The starting design was an antibody Fv modelled against a response regulatory domain-containing protein, with its heavy chain lying along a helix near the target's C-terminus.

Target sequence: MTMHPPATVLVVEDEAFLLFAIADELREAGFDVLEATNADQAIRFLEARQDIAILFTDIDMPGSMDGLRLSAAVRDRWPPIKIIITSGKRQPAQDAMPSGGVFLPKPYAPVTVAATIHGLLAWRTPAVKDR

Starting design: VH: EVQLVESGGGLVQPGGSLRLSCAASGFKFSYFPMNWVRQAPGKGLEWVGQINVTPLGGTTHYAESVKGRFTISRDDSKNSLYLQMNSLKTEDTAVYYCARTDEHSPLIAYWGQGTTVTVSS VL: DIVMTQTPLSLSVTPGQPASISCKSSQSLVDDFGKTLFNWVLQKPGQSPQRLIYEGSNRDSGVPDRFSGSGSGTDFTLKISRVEAEDVGVYYCMQGYDDYTFGQGTKLEIK

Folding the sequences together gives this model.
């Protein structure tokens, strides 16, 4: 049996410096990282790949859709994917967040992003009985 | 490399309390959910509870046998996991292991050396 | 609660002979990403548990290739092609799909 691949994170961030910085940190944490600068690029990755486990997206992005619309599309079309949304603005209202989505305010520490991803992947929410 | 060292075990009377510690090293402790697993003498392994990573609220959940009596906490600045055990019963007598998840799944990947708790009158 | 049923509970094997341990879960352990949330764990005498096989069939680092894991979403098998003296101990299956539960253990002894 061959070694299984690391978990794949799709990072969507229109600011190139932030995108490179967070992608490098996540690679050092042991993730495979796909980099997109807008929702159209993100959708192309999602349609081409079967192994994306995490969407990490900024809300405020130019292009065909913003990060909230992207995350809603991902929740609808790729339901297993865990979603992290980031913004320099206030957290969206609960009903605007995708189901099970996590909000990380900017500025975020890269270590906090990595820990959040590990927690989402390593934590199974029981369907019933957990209090 | 990855090391998990439990401490705080000992002899305690039924109804008593005890606090276990687990010192972690060789990995970024704050990245991982952590578990306690126990093994009664001559018996198999039994999961006790889990604590999630702090950015996700550090939420906990427990096996039914210990719920309401045991509390798991973590201190990421000290790379330490804790188990507070209250209202101890003789059936809580066991070796207690600290355990860390895998990097990419909830499966347990690393186990500590264990610390022995004896609950006896 | 996911029940893990191990068979046999005890195994006595002549050195160099094969051994096989079965584990059955009360429900599928395959998650939404297609991962099988199942481990085999060995506890050697006087030692703490250690992982042997993760995700049903992947050998952990340092585990000899005489160990192999196989199975579907509910039925799992650990095989040892040639048992050696160092293989003695108790073998546990475990699931990580809904919290954690362990099989009762299989004690492996050398004859």
């Amino acid at each position: 049996m061959t070694m299984h691949p690391p978990a794949t994170v799709l990072v969507v961030e229109d600011e190139a410096f932030l995108l490179f910085a967070i992608a490098d940190e996540l690679r050092e944490a042991g993730f495979d990282v796909l980099e997109a600068t807008n929702a159209d690029q993100a959708i192309r990755f999602l349609e081409a790949r079967q192994d994306i486990a995490i969407l990490f997206t900024d809300i405020d992005m130019p292009g065909s859709m913003d990060g909230l619309r992207l995350s809603a599309a991902v929740r609808d079309r790729w339901p297993p994917i865990k979603i992290i949304i980031t913004s320099g603005k206030r957290q969206p209202a609960q009903d605007a967040m995708p189901s099970g989505g996590v909000f990380l305010p900017k500025p975020y520490a890269p270590v906090t992003v990595a820990a959040t991803i590990h927690g989402l992947l390593a934590w199974r929410t029981p369907a019933v009985k957990d209090r | 490399e990855v090391q998990l060292v439990e401490s705080g075990g000992g002899l305690v009377q039924p109804g008593g309390s005890l606090r276990l510690s687990c010192a972690a090293s060789g990995f970024k402790f704050s990245y991982f959910p952590m578990n306690w697993v126990r093994q009664a003498p001559g018996k198999g392994l039994e999961w006790v509870g889990q604590i999630n990573v702090t950015p996700l609220g550090g939420t906990t959940h427990y096996a039914e046998s210990v719920k309401g009596r045991f509390t798991i906490s973590r201190d990421d600045s000290k790379n330490s996991l804790y188990l507070q055990m209250n209202s101890l019963k003789t059936e809580d007598t066991a070796v207690y292991y600290c355990a860390r998840t895998d990097e990419h799944s909830p499966l347990i990947a690393y186990w500590g050396q264990g610390t022995t708790v004896t609950v006896s009158s | 609660d996911i029940v893990m049923t191990q068979t046999p509970l005890s195994l006595s094997v002549t050195p160099g002979q094969p051994a096989s341990i079965s584990c059955k879960s009360s429900q599928s352990l395959v998650d939404d990403f297609g991962k099988t949330l199942f481990n085999w764990v060995l506890q050697k005498p006087g030692q703490s548990p250690q992982r042997l096989i993760y995700e049903g069939s992947n050998r952990d680092s340092g585990v000899p290739d005489r160990f192999s894991g196989s199975g579907s979403g509910t039925d799992f098998t650990l095989k040892i092609s040639r048992v050696e003296a160092e293989d003695v101990g108790v073998y546990y299956c475990m699931q990580g799909y809904d919290d954690y539960t362990f099989g009762q253990g299989t004690k492996l002894e050398i004859k």

None of these binders was made or tested; all structures and binding effects are predictions. Numbering is sequential along each chain, with H: and L: marking the binder's heavy and light chains and target residues left unprefixed.

The heavy-chain loops followed the helix from V111 to A122, and H:Q50, H:N52 and H:H61 gathered around W123 just beyond it. The light chain met H4, R124 and a patch around P80.

## Variant 1: L:G96A

With L:G96A in CDR-L3, predicted binding was enhanced, and this variant became the current lead. Alanine only grazed R124, as glycine had, while H:F32 lost its contact with H118. The contacts do not explain the gain, though alanine may have steadied the loop by restricting its backbone.

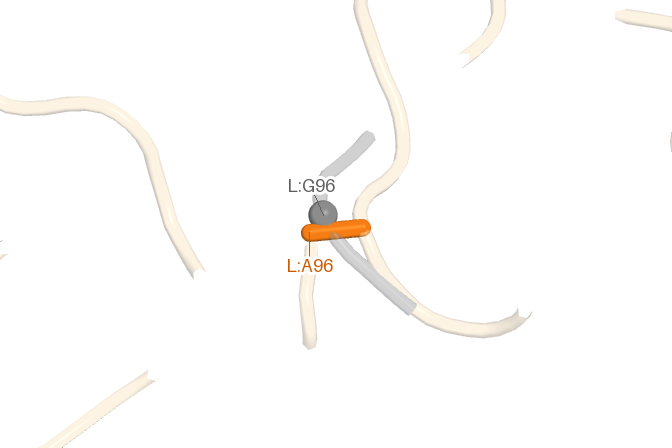
L:G96A is shown with the old residue gray and the new one orange; target residues, blue in these close-ups, are too distant to appear here. Throughout, dashed lines are the polar contacts of just the one model drawn; the text counts only contacts that most of the models share.

## Variant 2: H:Y31I

Once H:Y31I was present in CDR-H1, the modelled hold on the target loosened. Tyrosine had lain across V111, A114, A115 and H118. Isoleucine kept all but V111, and H:H104 came away from L121. The shorter, branched side chain probably covered this helical face less well than the ring.

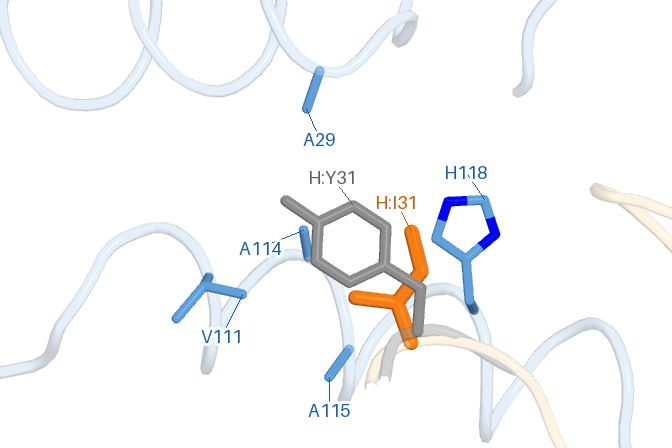
H:Y31I is shown beside target residues V111, A114, A115 and H118.

## Variant 3: L:D32F

Grafting L:D32F onto the current lead greatly weakened its predicted grip. Both side chains rested against P80, but L:Y97 lost its packing and backbone hydrogen bond with R124. A large ring in place of a small carboxylate in CDR-L1 may have disturbed the neighbouring CDR-L3.

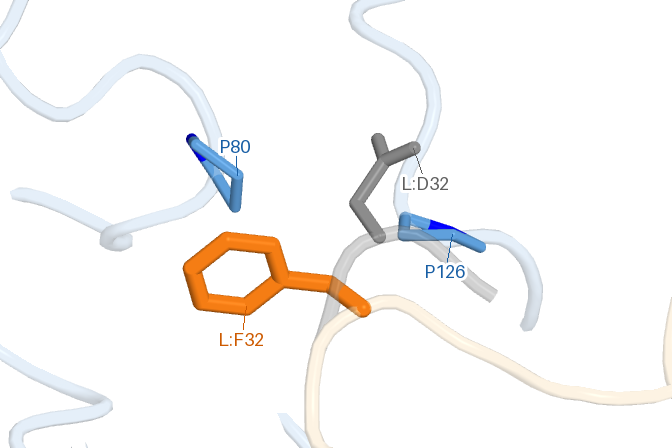
L:D32F is shown with target residues P80 and P126.

## Variant 4: H:P55Y

The computed effect of H:P55Y in CDR-H2 was strongly unfavorable. Proline had sat against T112 and A115, whereas the variant could not be placed reliably, leaving its contacts unknown. Tyrosine may have been too bulky so near the helix, or the loop may have needed proline's rigidity.

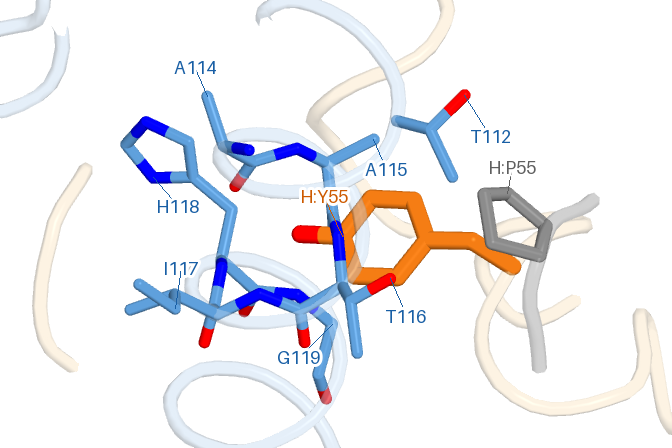
H:P55Y is laid onto the earlier design's pose, beside target residues including T112, A115 and T116.

## Variant 5: H:T54A

H:T54A made for a worse predicted binder. Neither residue at this CDR-H2 position touched the target consistently. Elsewhere, H:P55 reached T116 and L:Y97 gained a hydrogen bond to R124, but H:T101 left A122 and L:L37 left R124. The cost was presumably indirect, perhaps through threonine's influence on loop shape.

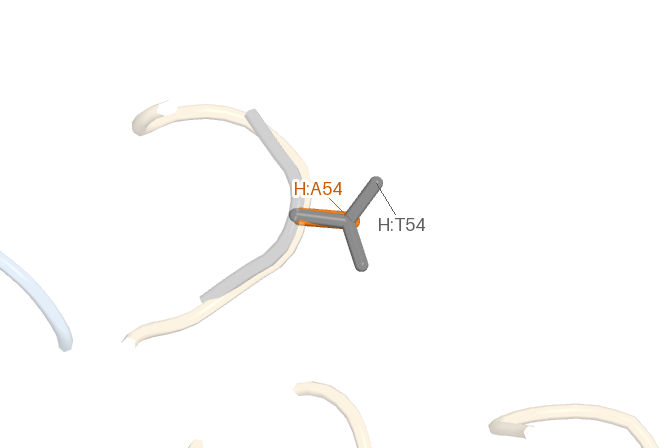
H:T54A is shown with no target residue near enough to draw.

## Variant 6: H:P33L

The H:P33L variant was predicted to bind about as tightly as the current lead and was not kept. Leucine preserved this CDR-H1 proline's contacts with G119 and A122 and added W123. H:D102 also met H4, but H:T101 lost A122, so gains and losses may have cancelled.

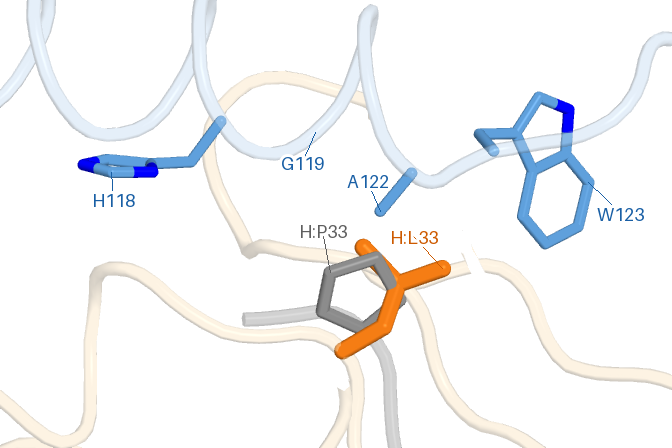
H:P33L is shown with target residues H118, G119, A122 and W123.

## Variant 7: H:L56F

In the presence of H:L56F, modelled binding was sharply diminished. This CDR-H2 leucine had nestled among V102, T116, G119 and L120, where the helix adjoins a strand. The variant gave no trustworthy pose. Since phenylalanine is also hydrophobic, its size and rigid shape were the likelier problem.

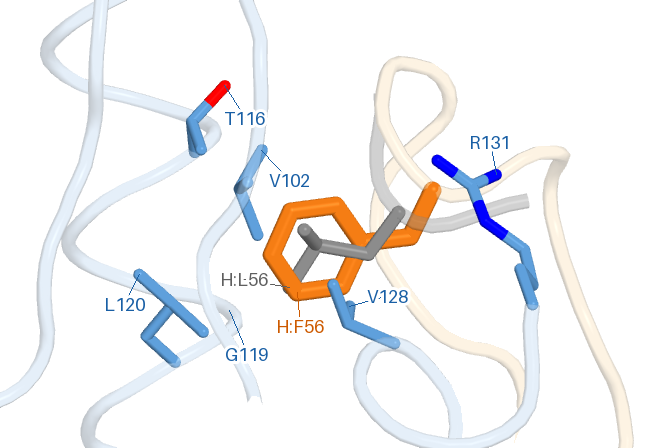
H:L56F is shown among target residues including V102, T116, G119 and L120.

## Variant 8: H:P33V

With H:P33V in place, the predicted hold tightened, and this variant, which retained L:G96A, became the current lead. Valine kept proline's contact with A122 and exchanged G119 for W123, while L:Y54 gained a hydrogen bond to the M3 backbone. Leucine had also reached W123 without benefit, so that contact alone seems insufficient. The more compact valine may have fitted better, since it left H:T101 against A122.

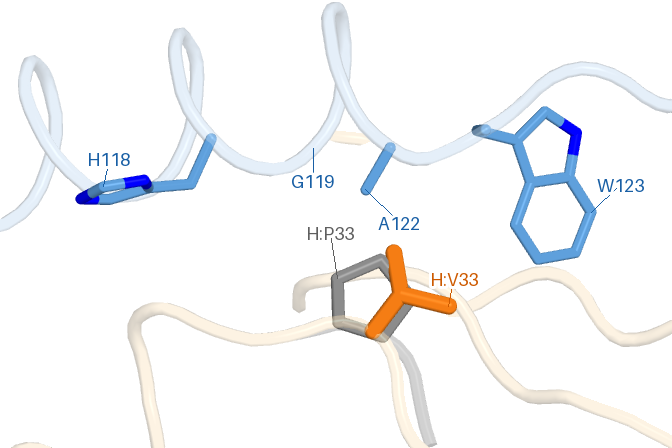
H:P33V is shown with target residues H118, G119, A122 and W123.

## Variant 9: H:L56N

Introducing H:L56N into the current lead severely loosened its computed grip. Asparagine touched T116 and hydrogen-bonded to its backbone, but gave up leucine's contacts with V102, G119 and L120. L:L37 also lost R124. The new bond was probably poor compensation for placing a polar amide in a largely nonpolar hollow.

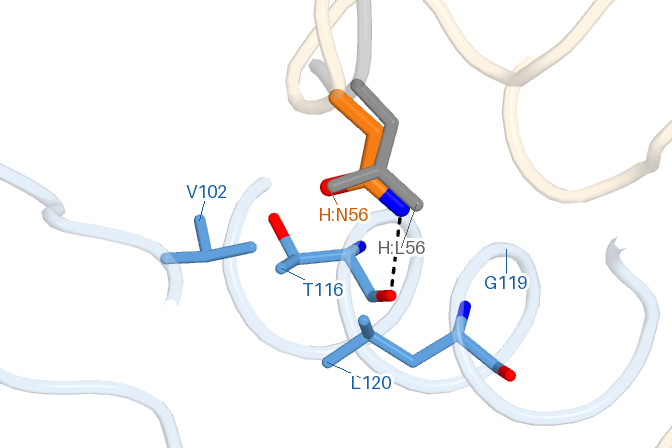
H:L56N is shown against target residues V102, T116, G119 and L120.

## Variant 10: H:D102E

The predicted effect of H:D102E in CDR-H3 was essentially null, and aspartate stayed. It had rested against the target's H4, which the longer glutamate only brushed. With the charge preserved, close packing on this N-terminal loop residue seemed to matter little.

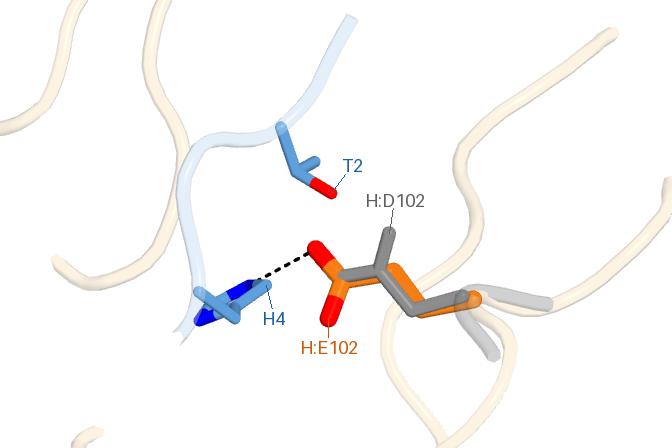
H:D102E is shown near target residues T2 and H4.

## Variant 11: L:L29V

L:L29V made for a practically unchanged binder in the model and was not carried forward. Neither side chain at this CDR-L1 position had a lasting target contact, and the loop apparently tolerated the smaller aliphatic residue.

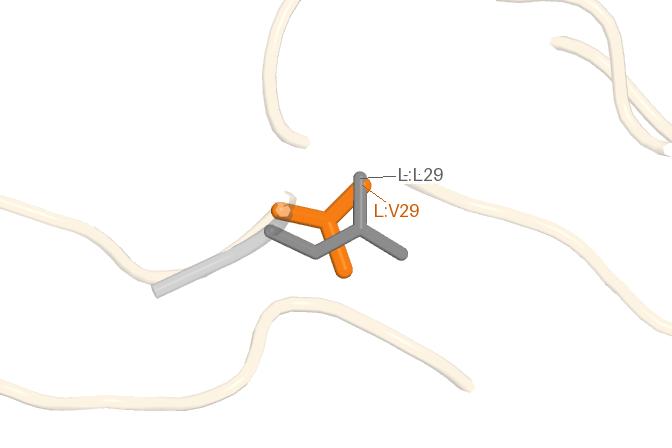
L:L29V is shown with no target residue within drawing range.

## Variant 12: H:N52Y

The H:N52Y variant was predicted to bind far less tightly than the current lead. Tyrosine still met W123 from CDR-H2, but H:V33 and H:Q50 both lost that tryptophan, and H:T101 lost A122. L:F33 picked up K82. The larger side chain probably crowded its neighbours away from the end of the helix.

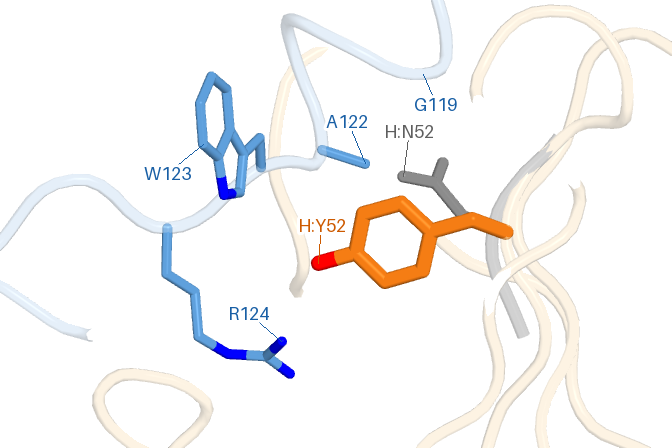
H:N52Y is shown with target residues G119, A122, W123 and R124.

## Variant 13: L:Y100F

With L:Y100F in CDR-L3, computed binding appeared largely unaffected, and tyrosine was retained. Removing the hydroxyl ended a glancing contact with A122, while L:Y54 gained a hydrogen bond to the H4 backbone. The hydroxyl seemed to contribute little.

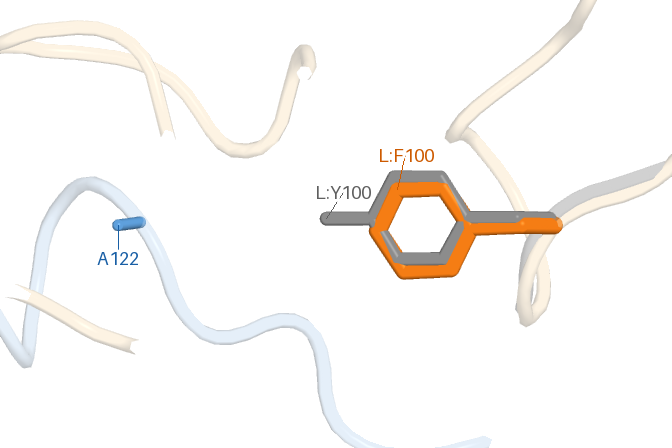
L:Y100F is shown near target residue A122.

## Variant 14: H:I51V

With H:I51V present in CDR-H2, the predicted hold stayed about the same, and the current lead stood. Both residues merely skimmed W123, so shortening the side chain probably removed little from the interface.

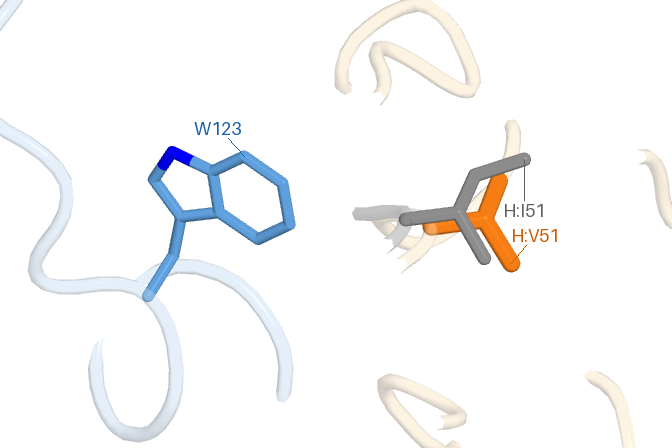
H:I51V is shown near target residue W123.

## Variant 15: H:L56W

Grafting H:L56W onto the current lead greatly reduced its expected grip. No dependable pose emerged to compare with leucine's fit against V102, T116, G119 and L120. As with phenylalanine, the hollow probably could not accommodate a broad aromatic ring.

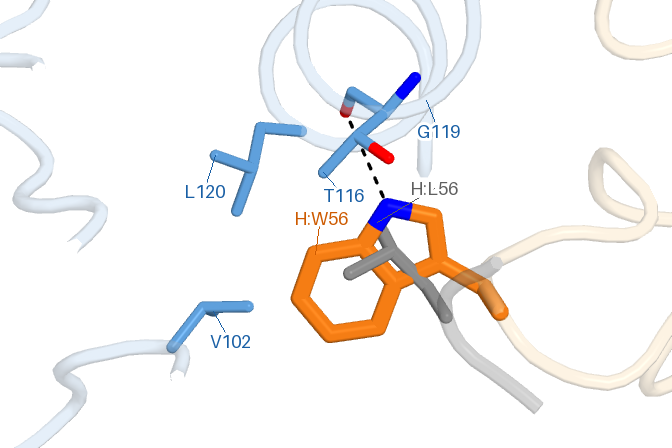
H:L56W is shown with target residues V102, T116, G119 and L120.

## The final design

The best design overall was variant 8, carrying L:G96A and H:P33V. Its interface was modelled with confidence, and its predicted binding was far better than that of the start.

Final design: VH: EVQLVESGGGLVQPGGSLRLSCAASGFKFSYFVMNWVRQAPGKGLEWVGQINVTPLGGTTHYAESVKGRFTISRDDSKNSLYLQMNSLKTEDTAVYYCARTDEHSPLIAYWGQGTTVTVSS VL: DIVMTQTPLSLSVTPGQPASISCKSSQSLVDDFGKTLFNWVLQKPGQSPQRLIYEGSNRDSGVPDRFSGSGSGTDFTLKISRVEAEDVGVYYCMQAYDDYTFGQGTKLEIK

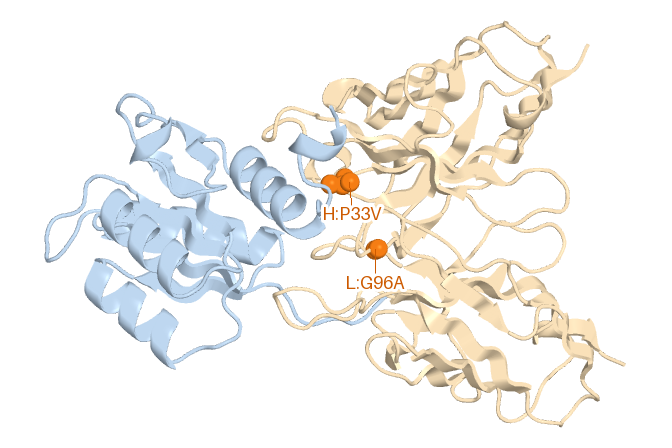
The final complex is shown with the target pale blue, the binder pale orange, and the side chains from L:G96A and H:P33V as orange spheres.

## What this target wants

The predictions favor closely fitted side chains along the V111–A122 helix: tyrosine at H:31 to span its face, proline at H:55 against T112 and A115, and leucine at H:56 in the hollow by V102 and L120. Around W123 they favor modest size, with valine at H:33 and asparagine at H:52. Alanine at L:96 and threonine at H:54 were preferred despite little or no direct contact, as was aspartate over phenylalanine at L:32.

The final interface also drew on H:H104 against P6, A7, F31 and L121, L:F33 against A53, P80 and I81, and backbone hydrogen bonds from H:E103 to H118 and L:Y97 to R124, though none of these binder positions was varied.

Conservative replacements at H:51, H:102, L:29 and L:100 made little predicted difference. The models argue most strongly against aromatic bulk at H:52, H:55, H:56 or L:32, and against a polar amide in place of H:L56.